The target is an ATP synthase F1 complex delta/epsilon subunit N-terminal domain-containing protein from Bacteroidota.

Target sequence: MKITVLTPEKEIFRGNVTSTKLPGVDGKFQILNQHGPLVAALASGSVQIVTGEGDFSYWNAKENAIQVANEVGKQIQFNISTGFVEVLNNEISLLVQGYSSL

Starting binder sequence: DRLRLDGRDVEFRRFTLDDLDVDGNRVTLPGGYVITVPAGARVRAVFLFPLDDDFFYLVAEDEDGRFVAAERYRYAR

Co-folded model of the target and the binder:
Amino acid sequence: MKITVLTPEKEIFRGNVTSTKLPGVDGKFQILNQHGPLVAALASGSVQIVTGEGDFSYWNAKENAIQVANEVGKQIQFNISTGFVEVLNNEISLLVQGYSSL
Amino acid sequence: DRLRLDGRDVEFRRFTLDDLDVDGNRVTLPGGYVITVPAGARVRAVFLFPLDDDFFYLVAEDEDGRFVAAERYRYAR
Repeated sequence: MKITVLTPEKEIFRGNVTSTKLPGVDGKFQILNQHGPLVAALASGSVQIVTGEGDFSYWNAKENAIQVANEVGKQIQFNISTGFVEVLNNEISLLVQGYSSL
Repeated sequence: DRLRLDGRDVEFRRFTLDDLDVDGNRVTLPGGYVITVPAGARVRAVFLFPLDDDFFYLVAEDEDGRFVAAERYRYAR
């Protein structure tokens, strides 16, 4: 599956992932490959993704720039205060606010 | 029929109540876009999230800072 992570100011991440764990308003849930269509509101909590095959792009705050990497199976975690997720056509659109790394 | 618009006429944007026309649970933006929010939601802002060359999202934020609605739109011609 491909994920795109957006904040109100910029795109944080775009690339293939094998797992996405999200803090849903009704509880934590996980999106795996071939997940059916979904629209869900997110609560405050942590997001965890595991990178898949191929290049991904991410926002590097230290360099104030988009960087490209290729690290299969990397766990990336960040916190959010609110968000929405849409899964459609094996693509995840993750729309968040209150992003903080770690 | 998917026409590719040169869709950078709208970037990441925040619309506040000064920009919005709120009528019940319908919120109208400049340009005539309408997003529907849950009944009883108190909207304070709508965000535009560019996704790609074809699509963007509108996302409504309530007075507590929570995202309460999201809708996907195609760029106009």

All structures here were modeled, and every effect on binding is a prediction drawn from them rather than a measurement.

The first candidate, Y57H, was computed to bind more weakly than the starting design. On a binder strand, Tyr57 had hydrogen-bonded to the target's Glu86 and Ser93 while resting against both and Leu95. Histidine kept the Glu86 bond and the Leu95 contact but lost Ser93, probably for lack of reach.

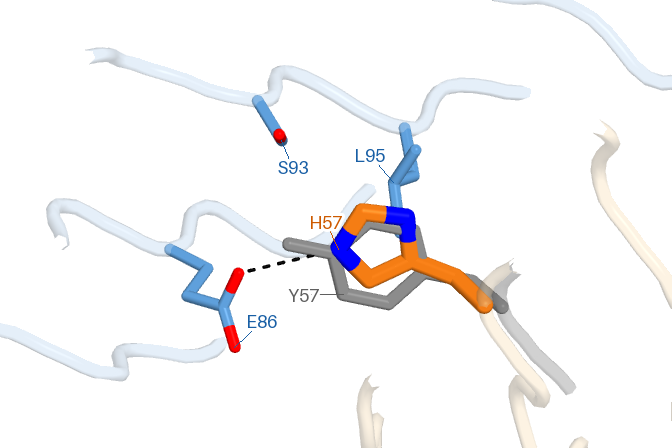
Y57H near the target's Glu86, Ser93 and Leu95, with the old side chain gray, the new one orange and target residues blue. Each close-up shows one of several predicted models, with close polar atoms joined by dashes; the text follows the consensus of the predictions, so the two can differ.

F67H seemed to hurt predicted binding severely. From a binder loop, Phe67 had covered the target's Thr82, Gly83, Val96 and Gln97, with a backbone hydrogen bond to Thr82. The variant could not be placed reliably, suggesting that this patch needed a less polar side chain.

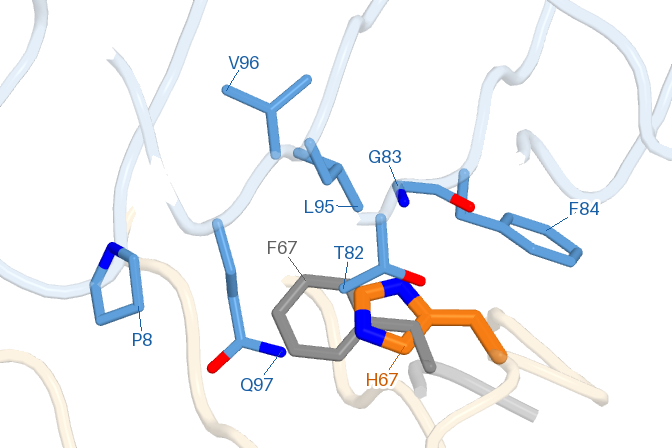
F67H with target residues including Thr82, Gly83, Val96 and Gln97.

The F47P+V68D variant fell far short of the starting design in modeled binding. The binder's Phe47 had leaned on the target's Pro8, while its Val68 only grazed the target's Phe84. No dependable complex emerged. Proline and aspartate both suit strands poorly, so either could have been responsible.

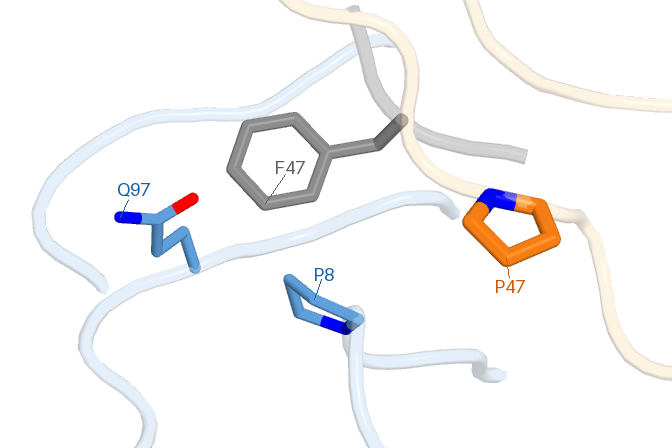
F47P near the target's Pro8 and Gln97, with the variant laid onto the earlier design's pose.

For F49D, the computation gave much weaker binding. The binder's Phe49 had extended from a strand onto the target's Leu6, Thr7, Pro8 and Leu95. Aspartate left the binding arrangement uncertain, plausibly because burying a charge against this largely nonpolar surface is costly.

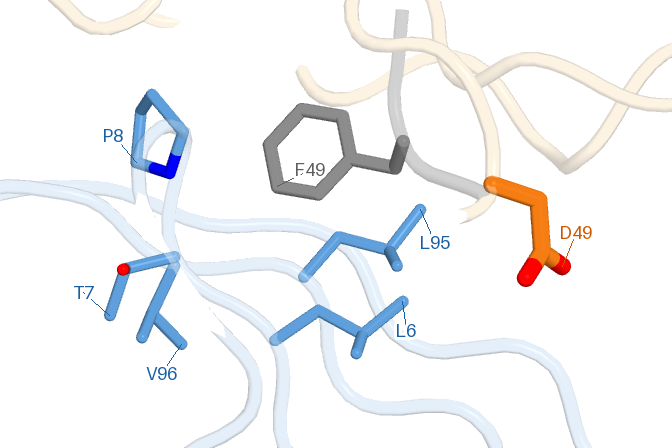
F49D beside the target's Leu6, Thr7, Pro8 and Leu95, overlaid on the earlier design's pose.

A70M appeared to help predicted binding and became the best design so far. On its binder strand, Ala70 had reached only the target's Phe84. Methionine also met Val39, Glu86 and Leu95, so its long, flexible, nonpolar chain probably filled space that alanine had left empty.

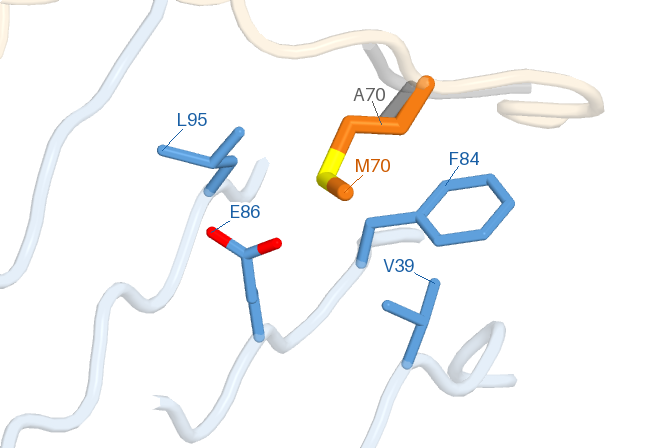
A70M with the target's Val39, Phe84, Glu86 and Leu95.

In modeled binding, F47H+A69W outperformed the best design so far, and both changes were kept. The binder's His47 lay against the target's Pro8 as phenylalanine had, and its Trp69, like alanine, only skimmed the target's Phe84. Elsewhere, the binder's Gly65 gained a backbone hydrogen bond to the target's Gln97, while its Met70 lost contact with the target's Glu86. This candidate could not apportion the credit between the changes.

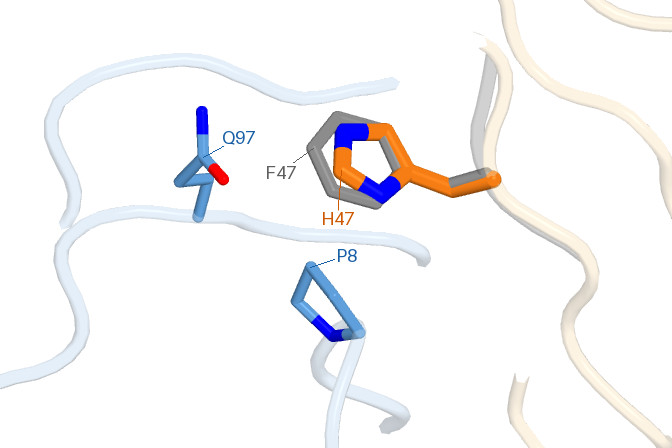
F47H near the target's Pro8 and Gln97.

Tighter binding was computed for G7R, which was carried forward with the earlier gains. Neither glycine nor arginine at this binder loop position touched the target consistently, so the contacts did not explain the improvement.

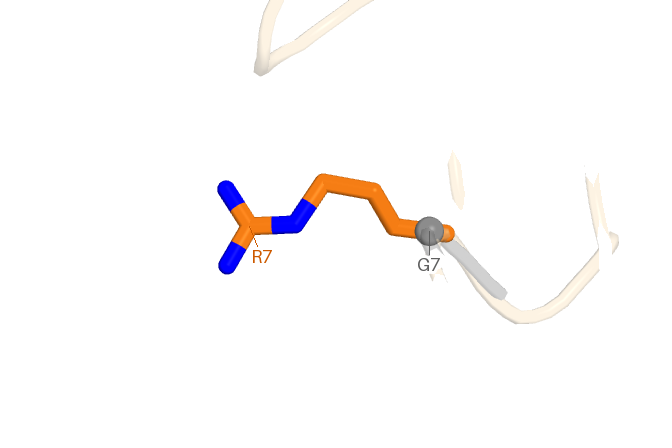
G7R, with no target residue close enough to be drawn.

L51I+R72I looked very damaging to predicted binding. In a binder loop, Ile51 preserved leucine's contact with the target's Thr4 and its backbone hydrogen bond to Arg14, and added Leu6. On a binder strand, Arg72 had formed a salt bridge with the target's Glu86, which isoleucine scarcely reached. Losing that charge pair was the likelier cause, although it was not tested alone.

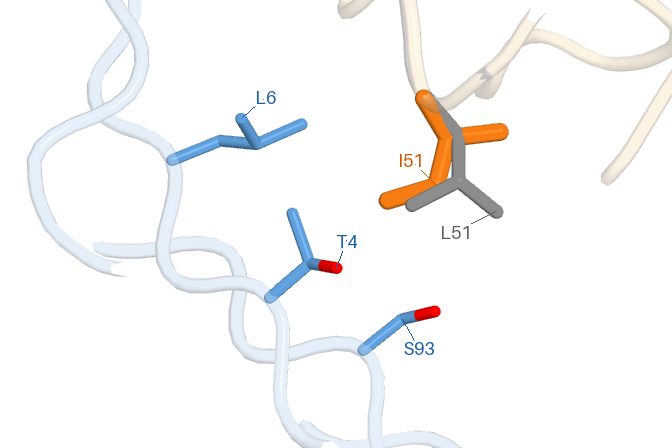
L51I with the target's Thr4, Leu6 and Ser93.

The modeled binding of L51F+Y57I lagged far behind the best design so far. The binder's Phe51 retained the target's Thr4 and Arg14 and also touched Ser93. Its Ile57, however, lost tyrosine's hydrogen bonds to the target's Glu86 and Ser93 and only brushed Ser93 and Leu95. That loss fitted the Y57H result, but the paired change and shifts elsewhere prevented firm attribution.

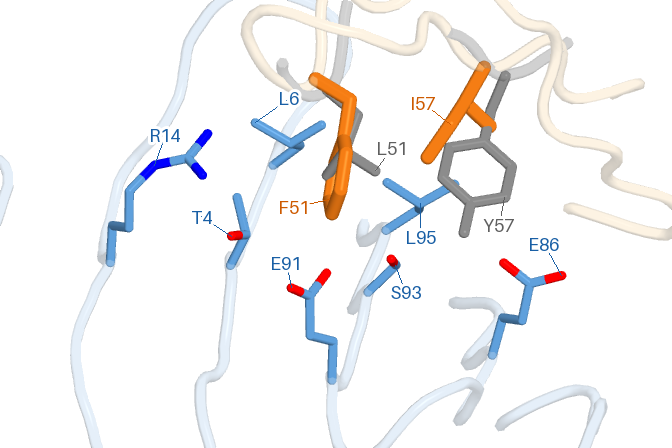
L51F+Y57I with target residues including Thr4, Arg14, Glu86, Ser93 and Leu95.

W69K+M70S was calculated to weaken binding. The binder's Lys69 remained as marginal to the target's Phe84 as tryptophan had been. Its Ser70 kept Phe84 but gave up methionine's contact with the target's Val39, and its Glu61 lost a hydrogen bond to the target's Gln97. Serine may have been too short and polar, though either change could have contributed.

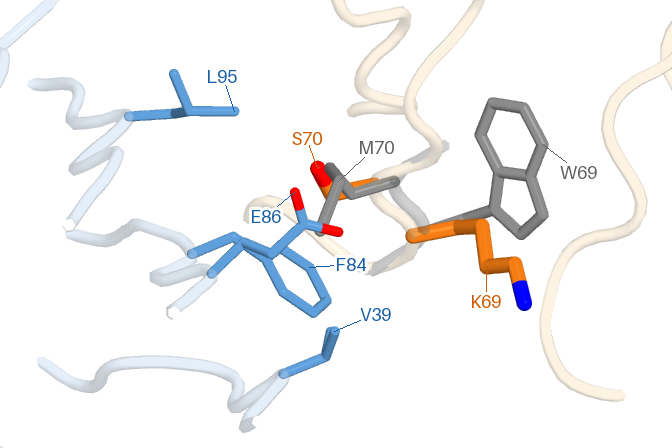
W69K+M70S with the target's Val39, Phe84, Glu86 and Leu95.

G65P+R72F seemed to impair predicted binding greatly. The binder's Gly65 had bonded through its backbone to the target's Gln97, and its Arg72 had paired with the target's Glu86. Proline restricts a loop's shape and phenylalanine cannot form a salt bridge, so either might explain why no trustworthy complex was found.

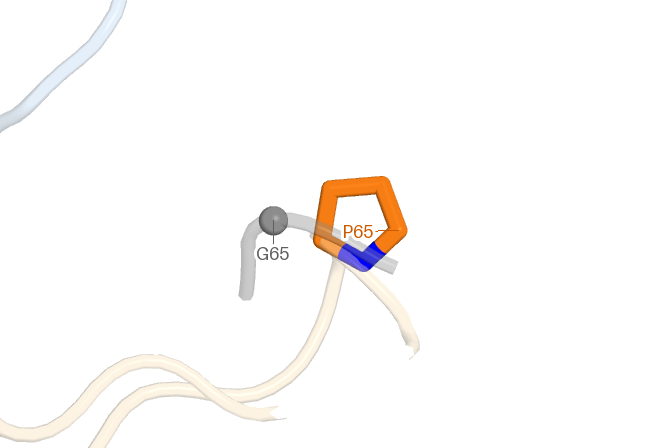
G65P laid onto the earlier design's pose, with no target residue near enough to draw.

F12Y+R66K underperformed the best design so far in modeled binding. By this stage, the binder's loop residue Phe12 lay along the target's Leu6 and the stretch from Pro8 to Glu11. Tyrosine held only Pro8, while the binder's Lys66, like arginine, hardly met the target's Thr82. The added hydroxyl may have displaced the ring, but its effect was not isolated.

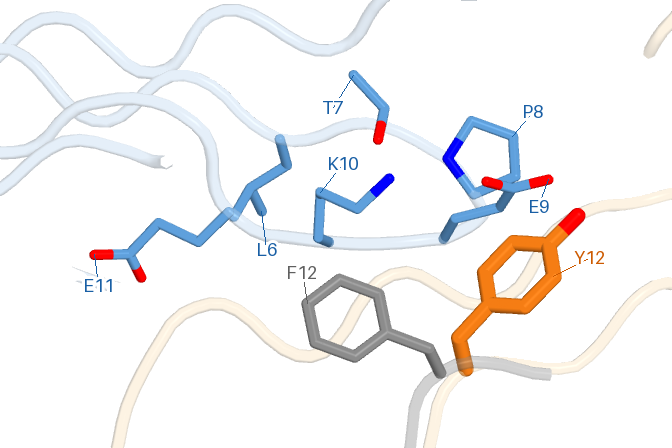
F12Y beside the target's Leu6 and Thr7 through Glu11.

The computation for W69A indicated weaker binding. Both side chains made only glancing contact with the target's Phe84, so direct contacts offered little explanation. Since this change stood alone, it did show that the predictions preferred tryptophan here, perhaps because it supported the binder's own strand.

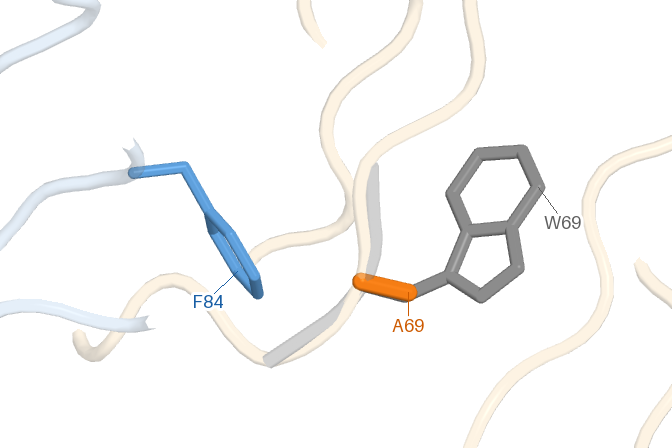
W69A near the target's Phe84.

P50E+M70L appeared to cost a great deal of predicted binding. The binder's Glu50, like proline, stayed at the fringe of the target's Leu6. Its Leu70 touched the target's Phe84 and Leu95 but missed Val39, and its Phe12 came away from the target's Leu6, Pro8 and Glu9. Either change might have unsettled the fit.

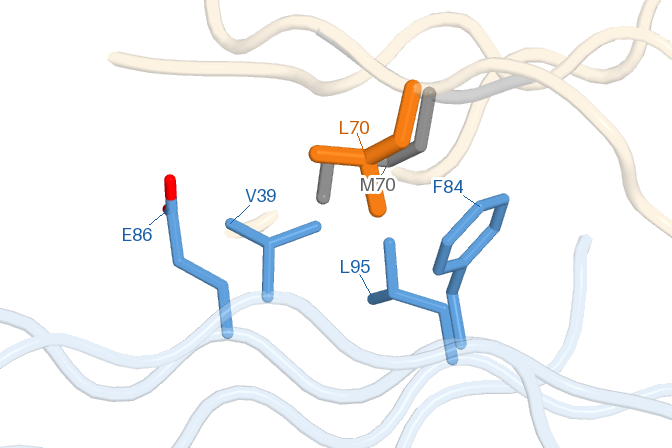
M70L with the target's Val39, Phe84, Glu86 and Leu95.

F12Q trailed the best design so far in modeled binding. Glutamine made no lasting contact where phenylalanine had lined the target's Leu6 and Pro8 through Glu11, and the binder's Gly65 lost its bond to the target's Gln97. Together with the tyrosine variant, this suggested that the site preferred a wholly nonpolar ring.

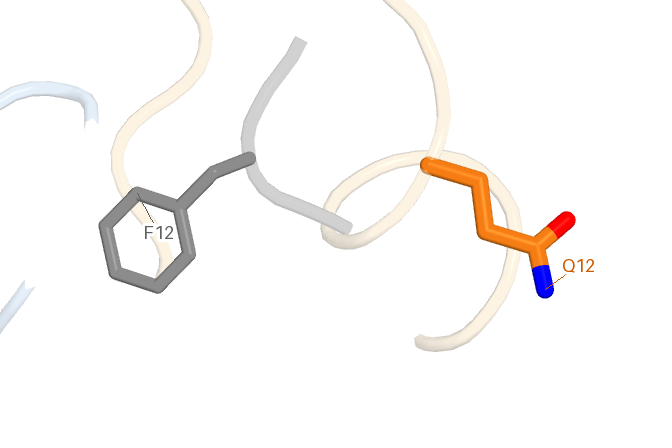
F12Q with the old binder laid onto the new pose and no target residue within drawing range.

Much weaker binding was computed for Y57W. Tryptophan still lay against the target's Glu86, Ser93 and Leu95 but made neither of tyrosine's hydrogen bonds. The binder's Phe67 also lost the target's Thr82, and its Met70 lost the target's Val39. Every replacement at binder position 57 had forfeited hydrogen bonding, pointing to a need for tyrosine's precisely placed hydroxyl.

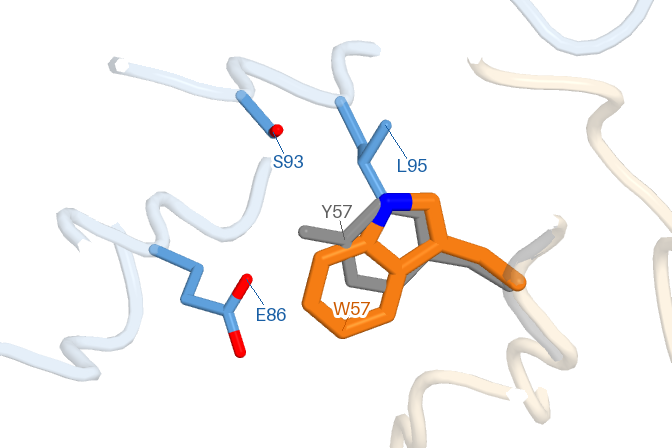
Y57W with the target's Glu86, Ser93 and Leu95.

F67M seemed to reduce predicted binding. Methionine kept the backbone bond to the target's Thr82 and contacts with Gly83, Phe84, Leu95, Val96 and Gln97, but no longer nestled against Thr82. The binder's Gly65 also lost its bond to the target's Gln97. Nonpolar bulk apparently served better than histidine had, though less well than phenylalanine's flat ring.

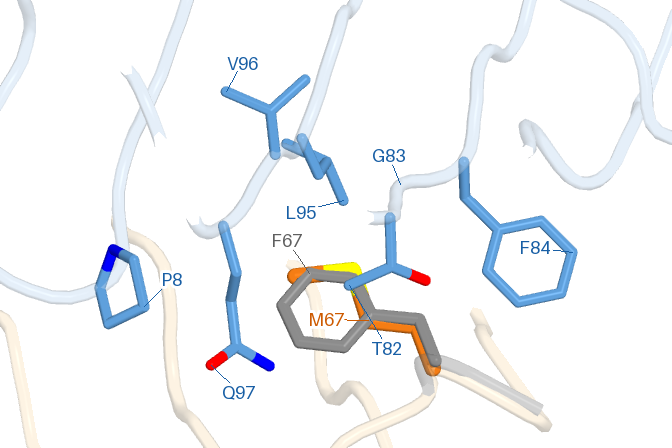
F67M with target residues including Thr82, Gly83, Phe84, Leu95, Val96 and Gln97.

In modeled binding, E61Y+M70L ranked far below the best design so far. The binder's strand residue Glu61 had hydrogen-bonded to the target's Gln97, and its Met70 had rested on the target's Val39 and Phe84. The variant settled into no credible arrangement. Both candidates carrying Leu70 had fared badly, but each included another change, so leucine's share remained unknown.

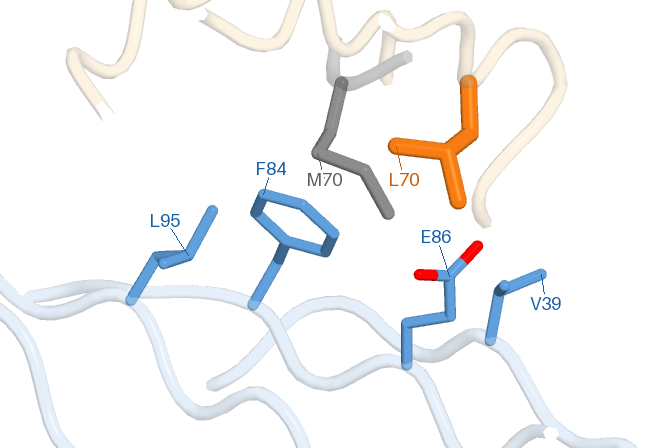
M70L, from E61Y+M70L, near the target's Val39, Phe84, Glu86 and Leu95.

The best design overall carried G7R+F47H+A69W+A70M. It was predicted to bind far better than the starting design, with a confidently modeled interface.

Final binder sequence: DRLRLDRRDVEFRRFTLDDLDVDGNRVTLPGGYVITVPAGARVRAVHLFPLDDDFFYLVAEDEDGRFVWMERYRYAR

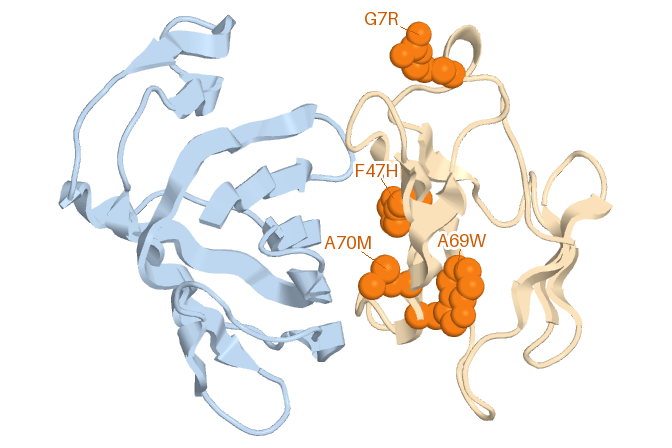
The whole final complex, with the target pale blue, the binder pale orange and the side chains changed from the start as orange spheres.

The predictions favored a binder that covered the target's exposed strands and Pro8 loop with nonpolar side chains. That meant phenylalanine at binder position 49 against Leu6, Pro8 and Leu95, at 67 over Thr82 to Phe84 and Leu95 to Gln97, and at 12 along Pro8 to Glu11. At 70, methionine's reach to the target's Val39 and Phe84 was favored over alanine.

The preferred polar anchors were the binder's Tyr57, bonded to the target's Glu86 and Ser93, and, less certainly, its Arg72 paired with Glu86. The binder's Glu61 and Gly65 held the target's Gln97, and its Leu51 backbone held the target's Arg14, though none was tested alone. Histidine was accommodated at binder position 47, while Arg7 and Trp69 were favored for reasons the contacts did not reveal.

The predictions argued against polar or charged replacements for the binder's Phe12, Phe49 and Phe67, and against exchanging its Tyr57 even for another aromatic residue. On the weaker evidence of paired changes, they also discouraged removing the positive charge at binder position 72, putting serine or leucine at 70, or introducing proline at 47 or 65.